# Side-chain replacements in a minibinder against a MerR family regulator

The starting design was a 70-residue helical minibinder set against a MerR family DNA-binding transcriptional regulator from Micrococcales, possibly just one domain of that protein.

Target sequence: MHIGEMAEKSGLSSRTLRHYEDIGLIPATGRTEGGFRVYTDDDFRRLMTIRRMKALNYSTAEMGELLALLDIVESDAPTQQRSDARGTLEALLEDARIRREKLARQVERADEFLGILRTRLG

Starting design: SKEIRELMKIVRKIKRELRQAKKNGESPEVIRAIKHALAIAKVKLRRAAFDNDTSDEVDAFLAQVDAEDQ

In silico complex, binder last:
């Protein structure tokens, strides 16, 4: 799919897609006859993973490290390399849980405030 | 907060070890091991920060540590 289609499906701007390609978060795997970049279904799945990490407030650098580990685990890399990456990802799963807990706490505080408003406006 | 300060020291120490290992051209296996230890230390620090409601301070510290990778 072309960059315009990818931007629409992913909910990301074309500038953001270009930026992610430039810094290596997503690989662009080919070009059309007109020189336009072509994105695969795997690229789309990768972007959806990136969007989920952004929702947990991962930085671009943190996303790059996570994606690199995921790539190793899902590759044909030597068994020891895959095992090491898995161990690190298991530690980072706990980090993701902590980030989720922070969001849940914020939702609780927001719900308490909405409750106050509803009672007072009543 | 003594736990958080000690964990911050550990994170900085491992970060320095990672930088030195890269400068020395250590094997990919050694680099991966240090990165793993760094990830563990950062997770422990973030957990302690969340439990003590001091996440903003720790987030700023970790951002500074990552920026020092220039």
């Amino acid at each position: 799919m072309h960059i315009g289609e990818m931007a629409e499906k992913s909910g990301l701007s074309s500038r953001t897609l270009r930026h992610y390609e430039d810094i290596g978060l997503i690989p662009a795997t080919g070009r059309t006859e007109g020189g336009f970049r072509v994105y695969t279904d795997d690229d789309f799945r990768r972007l959806m993973t990136i969007r989920r990490m952004k929702a947990l407030n991962y930085s671009t650098a943190e996303m790059g490290e996570l994606l690199a580990l995921l790539d190793i685990v899902e590759s044909d890399a030597p068994t020891q390399q895959r095992s090491d990456a898995r161990g690190t990802l298991e530690a980072l799963l706990e980090d993701a849980r902590i980030r989720r807990e922070k969001l849940a706490r914020q939702v609780e505080r927001a719900d308490e405030f909405l409750g106050i408003l509803r009672t007072r406006l009543g | 907060s003594k736990e958080i300060r000690e964990l911050m020291k550990i994170v900085r120490k491992i970060k320095r070890e990672l930088r030195q290992a890269k400068k020395n051209g250590e094997s990919p296996e050694v680099i991966r091991a240090i990165k793993h230890a760094l990830a563990i230390a950062k997770v422990k620090l973030r957990r302690a920060a969340f439990d003590n409601d001091t996440s903003d301070e720790v987030d700023a510290f970790l951002a500074q540590v990552d920026a020092e990778d220039q």

The binder's second helix supplied most of the interface. At one end, its Arg32 met target Gln81 and Asp84, and its His36 hydrogen-bonded to target Thr88. In the middle, binder Val43, Arg46 and Arg47 faced an acidic patch around target Ile98. Farther along, binder Phe50, the following loop and the third helix engaged target Lys102, Arg105 and Arg109.

All structures and outcomes here were computed, and none was measured in the laboratory. Each variant was compared with the working design, the best found up to that point.

## R46F

The R46F variant scored far below the starting design. Binder Arg46, in the second helix, had formed salt bridges with target Glu62 and Asp95 while resting on Ile98. Phenylalanine offers a nonpolar surface but no charge to pair with those acids, which probably explains why no reliable binding arrangement emerged.

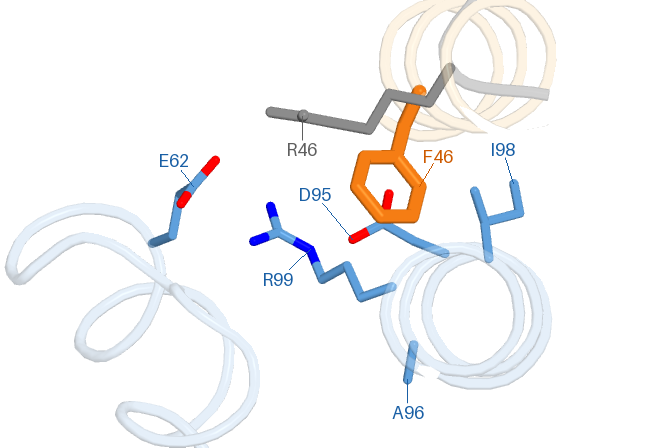
R46F laid onto the earlier pose near target Glu62, Asp95 and Ile98, with the old side chain gray, the new one orange and target residues blue. In every panel, a dashed line is a polar contact in that particular model; the text goes by what most predictions agree on, which may be fewer bonds.

## A39W, R47Y and F50Y

With A39W, R47Y and F50Y, the modelled interface deteriorated sharply, and the binder could not be placed with confidence. Along its second helix, Ala39 had grazed target Thr88 and Leu92, Arg47 had paired with target Glu94 and Glu101, and Phe50 had lain against target Glu101, Lys102 and Arg105. Crowding, lost charge or both may have been responsible.

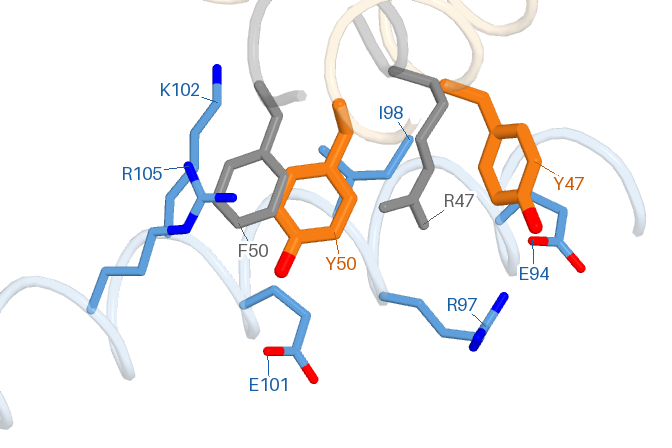
F50Y and R47Y beside target Glu94, Ile98, Glu101, Lys102 and Arg105.

## H36D, R46H and D59W

Combining H36D, R46H and D59W gave a score far below the starting design's, with no dependable pose. All three original residues had polar partners on the target: Thr88 for His36, Glu62 and Asp95 for Arg46, and Lys102 for Asp59. Histidine, short and mostly neutral, is an unlikely substitute for arginine, although its share of the loss was not isolated.

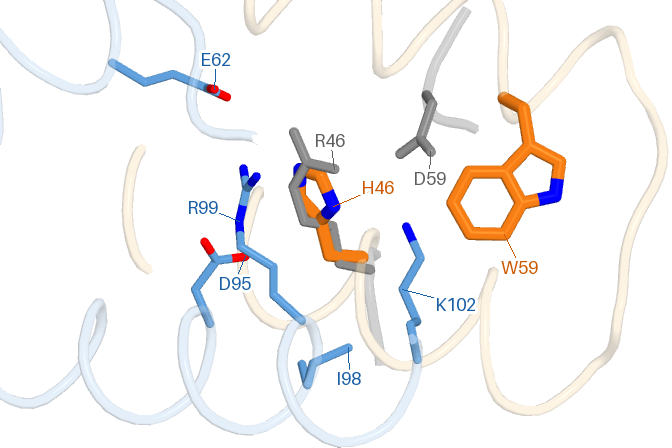
R46H and D59W laid onto the earlier pose near target Glu62, Asp95 and Lys102.

## I40V and D66E

The pair I40V and D66E improved the modelled interface and became the working design. In the binder's third helix, Asp66 had merely sat near the like-charged target Glu62. The longer Glu66 kept that neighbor but also hydrogen-bonded to target Ser59 and lay against Ala61. Binder residue 40 only brushed target Ala91, before and after. Glutamate's extra reach is thus the likelier explanation, though neither replacement was tested alone.

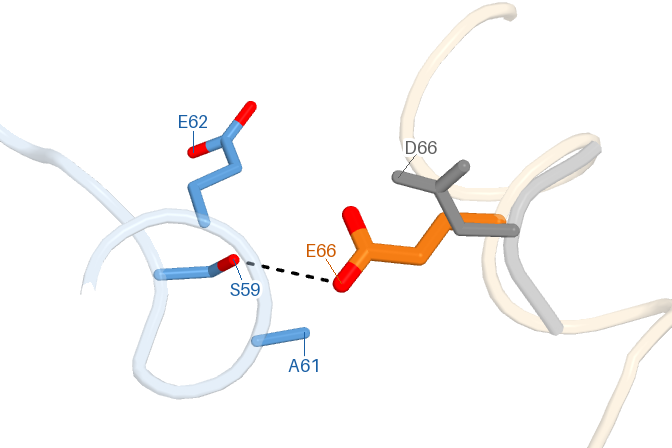
D66E beside target Ser59, Ala61 and Glu62.

## A39V

A39V scored above the working design and was carried forward. Where binder Ala39 had scarcely reached target Thr88 and Leu92, valine packed against both. Its two additional methyl groups apparently filled a small gap beside the second helix.

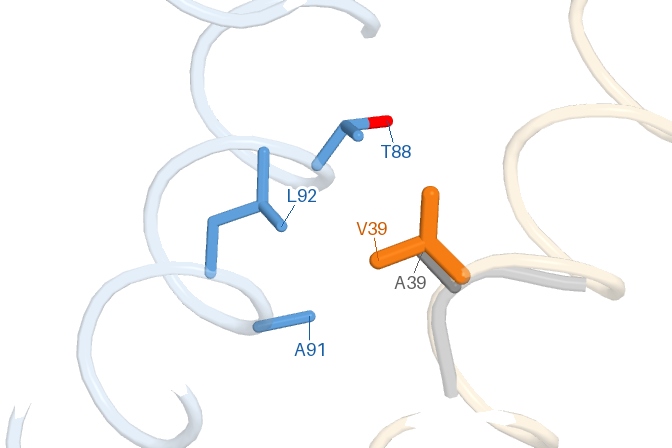
A39V beside target Thr88, Ala91 and Leu92.

## V43N and D53E

A steep deterioration followed V43N and D53E, leaving the binder's position uncertain. Binder Val43 had packed against target Glu94 and Asp95, while Asp53, in the loop, had formed salt bridges with target Arg105 and Arg109. Asparagine makes a packing position polar, and glutamate keeps the charge but extends its reach. Either could have disturbed the fit.

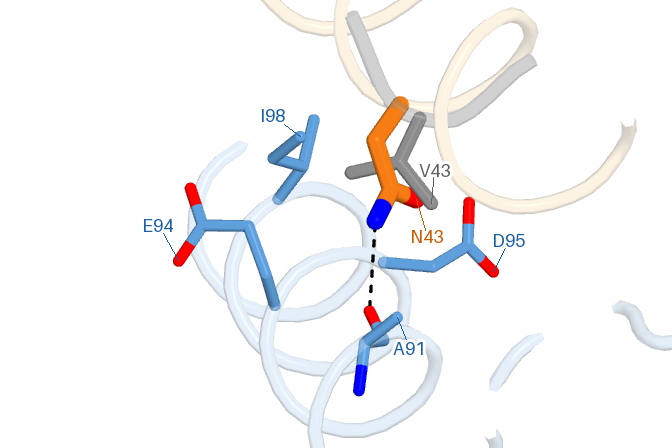
V43N near target Ala91, Glu94, Asp95 and Ile98.

## H36N

On its own, H36N scored below the working design. Binder Asn36 preserved the hydrogen bond to target Thr88 and even packed against it. Elsewhere, however, binder Arg32 lost its salt bridge to target Asp84, and binder Arg46 and Ser55 lost their packing on target Ile98 and Lys102, respectively. The smaller side chain may have shifted how the whole binder sat.

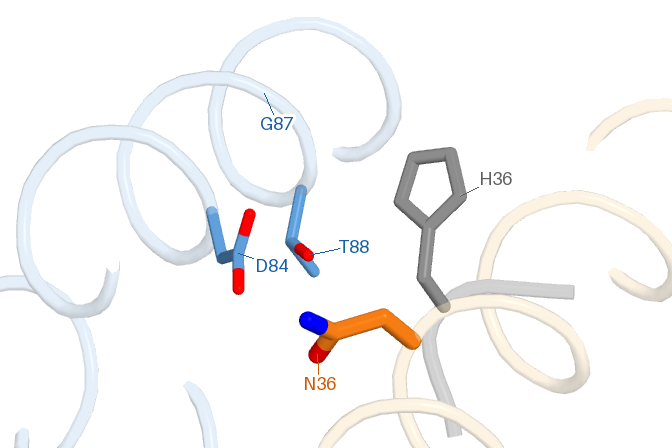
H36N beside target Asp84, Gly87 and Thr88.

## D59Q

The modelled interface deteriorated with D59Q. Asp59, in the binder's third helix, had paired with target Lys102, whereas neutral glutamine found no lasting partner. Binder Asp56 took up a salt bridge to that lysine, but this seemingly did not make up for the lost charge.

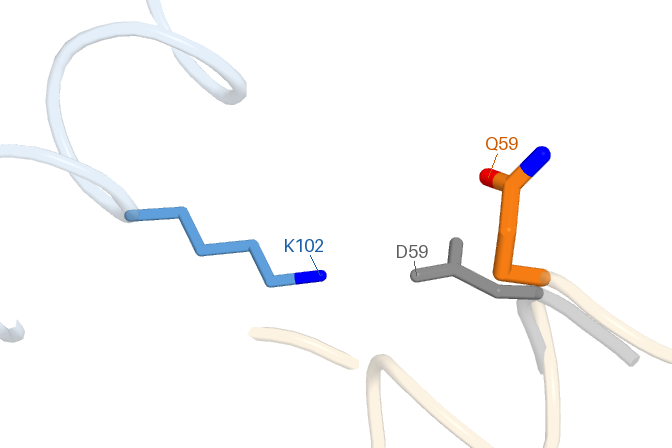
D59Q near target Lys102.

## V43Y, F50Q and D53Q

The variant carrying V43Y, F50Q and D53Q fell far below the working design and yielded no trustworthy pose. It put a large ring where binder Val43 had fitted against target Glu94 and Asp95. It also removed the Phe50 ring, which by now touched target Ile98 too, and neutralized the loop charge facing target Arg105 and Arg109. Any of these could have contributed.

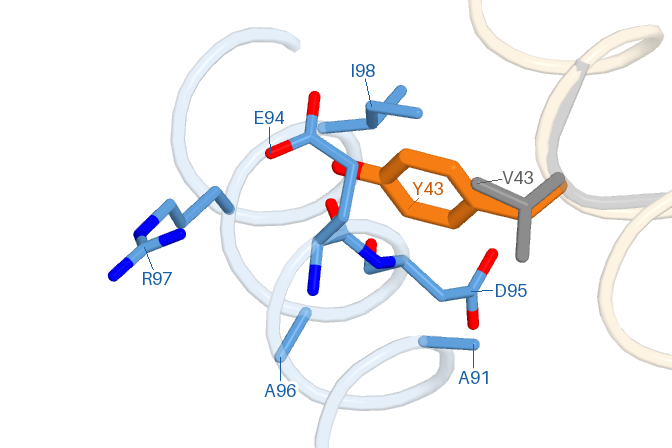
V43Y laid onto the earlier pose near target Ala91, Glu94, Asp95 and Ile98.

## F50H, D53A and E66M

Together, F50H, D53A and E66M caused a large deterioration. Binder His50 still packed on target Ile98, Glu101 and Lys102 and gained a hydrogen bond to Glu101, but lost contact with Arg105. Binder Ala53 and Met66 held no steady contacts, and binder Arg46 came away from target Ile98. One new hydrogen bond was apparently poor compensation for losing the links to target Arg105, Arg109, Ser59 and Ala61.

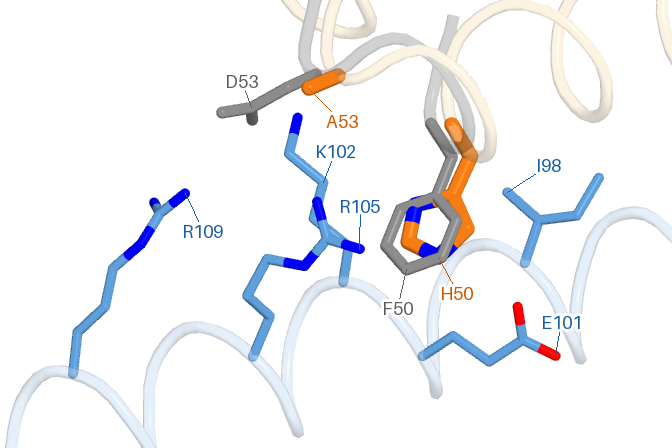
F50H and D53A near target Ile98, Glu101, Lys102, Arg105 and Arg109.

## I10L, P28G and E29A

The I10L, P28G and E29A variant scored above the working design and succeeded it. None of these positions, in the binder's first and second helices, held a steady target contact before or after, and binder Phe50 actually lost its packing on target Ile98. The contacts did not explain the gain.

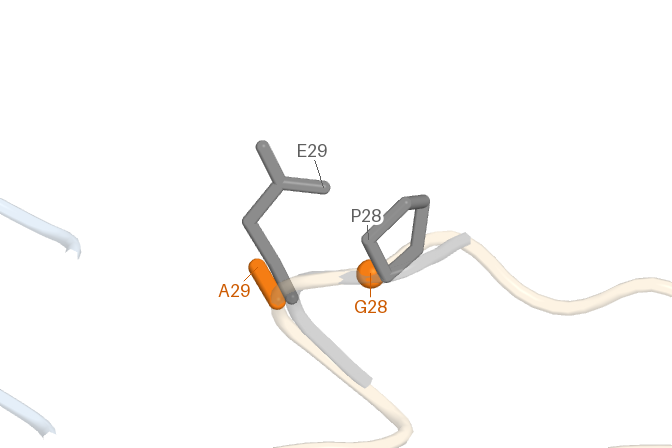
E29A and P28G, with no target residue close enough to be drawn.

## H36D, V39I and S55N

Introducing H36D, V39I and S55N sent the score far below the working design's, and no convincing complex was predicted. Binder His36 and Val39 had both engaged target Thr88, and binder Ser55 had rested on target Lys102. Aspartate may have been unwelcome near target Asp84, or the larger side chains at 39 and 55 may have crowded their partners.

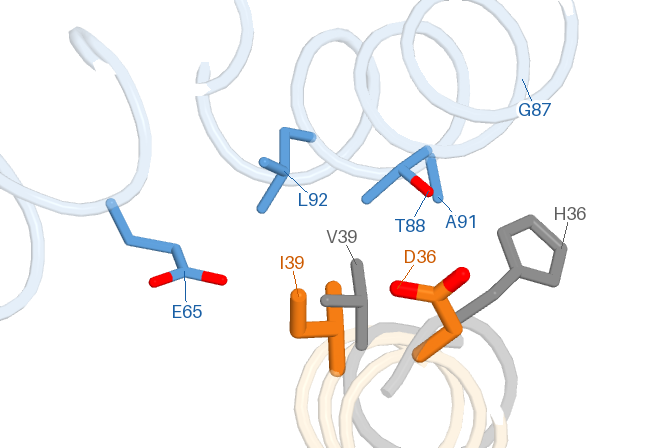
V39I and H36D near target Gly87, Thr88, Ala91 and Leu92.

## R32T, R46T and S55T

The modelled interface deteriorated greatly under R32T, R46T and S55T. All three threonines touched the target: Thr32 at Asp84, Thr46 at Ile98 and Thr55 at Lys102. Gone, however, were the arginines' salt bridges to target Asp84, Glu62 and Asp95, along with the packing on Gln81. Contact without complementary charge seemed insufficient on this acidic surface.

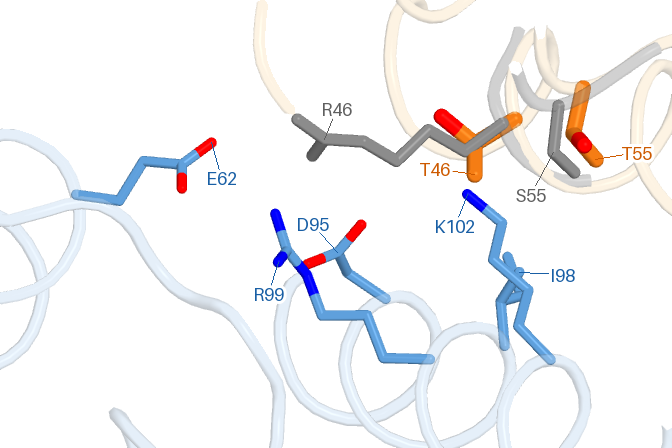
R46T and S55T near target Glu62, Asp95, Ile98 and Lys102.

## R46M

R46M alone scored far below the working design, with no secure placement of the binder. Methionine resembles arginine's flexible stalk and might have covered target Ile98, but it cannot form salt bridges with Glu62 and Asp95. As with phenylalanine, the result pointed to the importance of the charged tip.

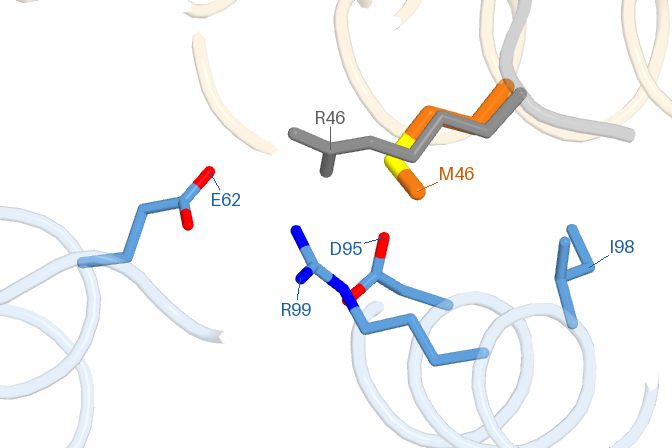
R46M near target Glu62, Asp95, Ile98 and Arg99.

## V39A and F50Y

Pairing V39A with F50Y brought a large deterioration. Binder Ala39 kept target Leu92 but lost Thr88, reversing an earlier favorable replacement. Binder Tyr50 retained phenylalanine's packing partners, added target Ile98 and hydrogen-bonded to Arg105. Its contacts showed no obvious defect, so how much tyrosine contributed to the drop remained unclear.

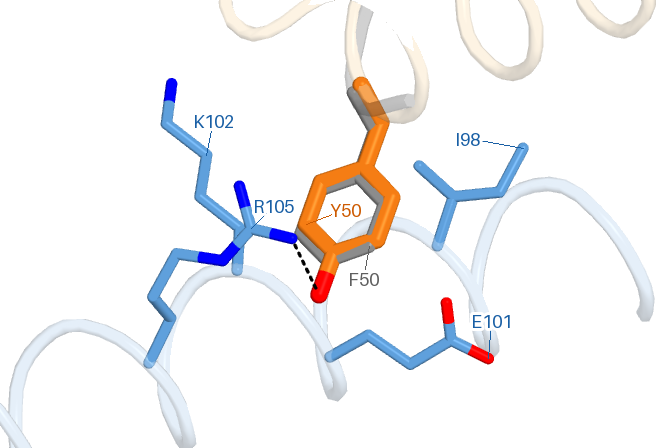
F50Y beside target Ile98, Glu101, Lys102 and Arg105.

## R47I and D59M

With R47I and D59M, the variant scored far below the working design and lacked a reliable pose. Binder Arg47 had bridged target Glu94 and Glu101, and binder Asp59 had paired with target Lys102. Nonpolar side chains can sustain neither interaction, a plausible reason for the loss.

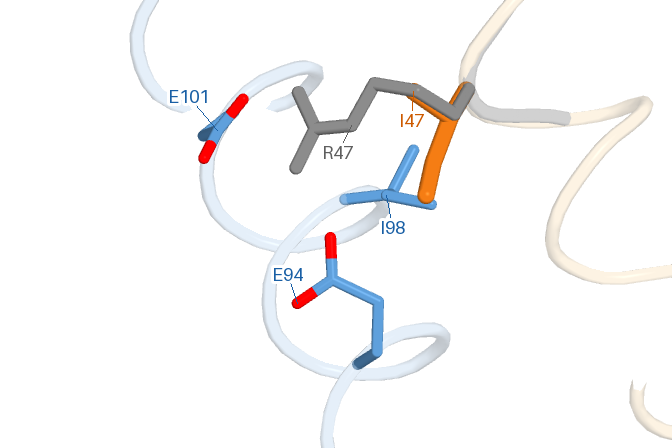
R47I laid onto the earlier pose near target Glu94, Ile98 and Glu101.

## S1N

S1N left the score essentially unchanged and was not retained. Neither serine nor asparagine at the binder's amino terminus made lasting contact with the target.

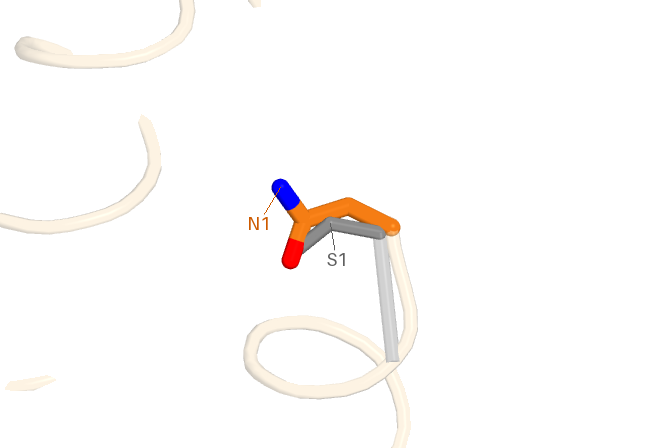
S1N, with no target residue close enough to be drawn.

## E17I, A49G and F50L

The modelled interface improved with E17I, A49G and F50L, and all three were kept. Binder Leu50 preserved the packing on target Glu101, Lys102 and Arg105 and the backbone hydrogen bond to Arg105, while also reaching Ile98. Binder Asp56 gained a salt bridge to target Lys102, and binder Asp53 lost the one to target Arg105. Binder positions 17 and 49 stayed clear of the target. Leucine may have fitted better, but its effect was not isolated.

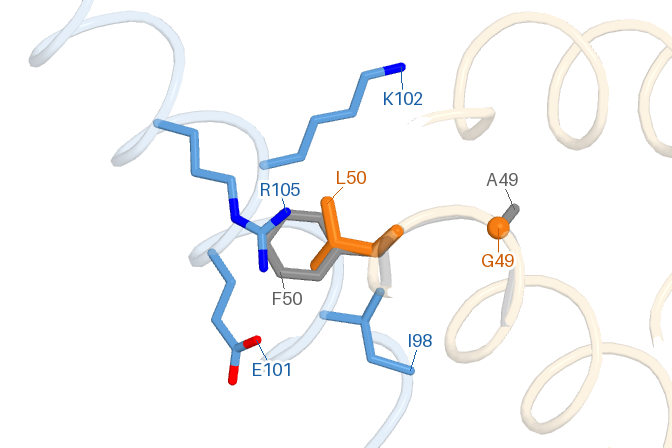
F50L and A49G near target Ile98, Glu101, Lys102 and Arg105.

## The resulting design

This last variant was the best overall, scoring far above the starting design with a confidently predicted interface. It carried I10L, E17I, P28G, E29A, A39V, I40V, A49G, F50L and D66E.

Final design: SKEIRELMKLVRKIKRILRQAKKNGESGAVIRAIKHALVVAKVKLRRAGLDNDTSDEVDAFLAQVEAEDQ

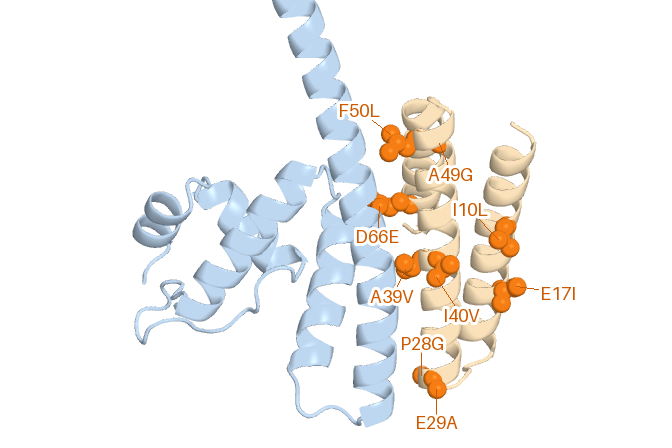
The final complex, with the target pale blue, the binder pale orange and side chains that differ from the start as orange spheres.

## What the target wants from a binder

The predictions favored charge matching around a few nonpolar contacts. The clearest requirement was binder Arg46, facing target Glu62 and Asp95. Binder Arg47 and Arg32 served further target acids, Glu94 and Glu101 for the former and Asp84 for the latter, though both were changed only in combinations. On the basic side, the models preferred binder Asp59 opposite target Lys102 and retained binder Asp53 opposite target Arg109.

Between these charges, the favored binder had histidine at 36 for target Thr88, compact valines at 39 and 43, and leucine at 50 against target Ile98 and its neighbors. Glutamate at 66 reached target Ser59 and Ala61.

The predictions argued against neutralizing binder positions 46 or 59 and against exchanging His36 for asparagine. More tentatively, since these replacements came in groups, they discouraged aromatic bulk at 39 and 43 and polar side chains at 43 and 50.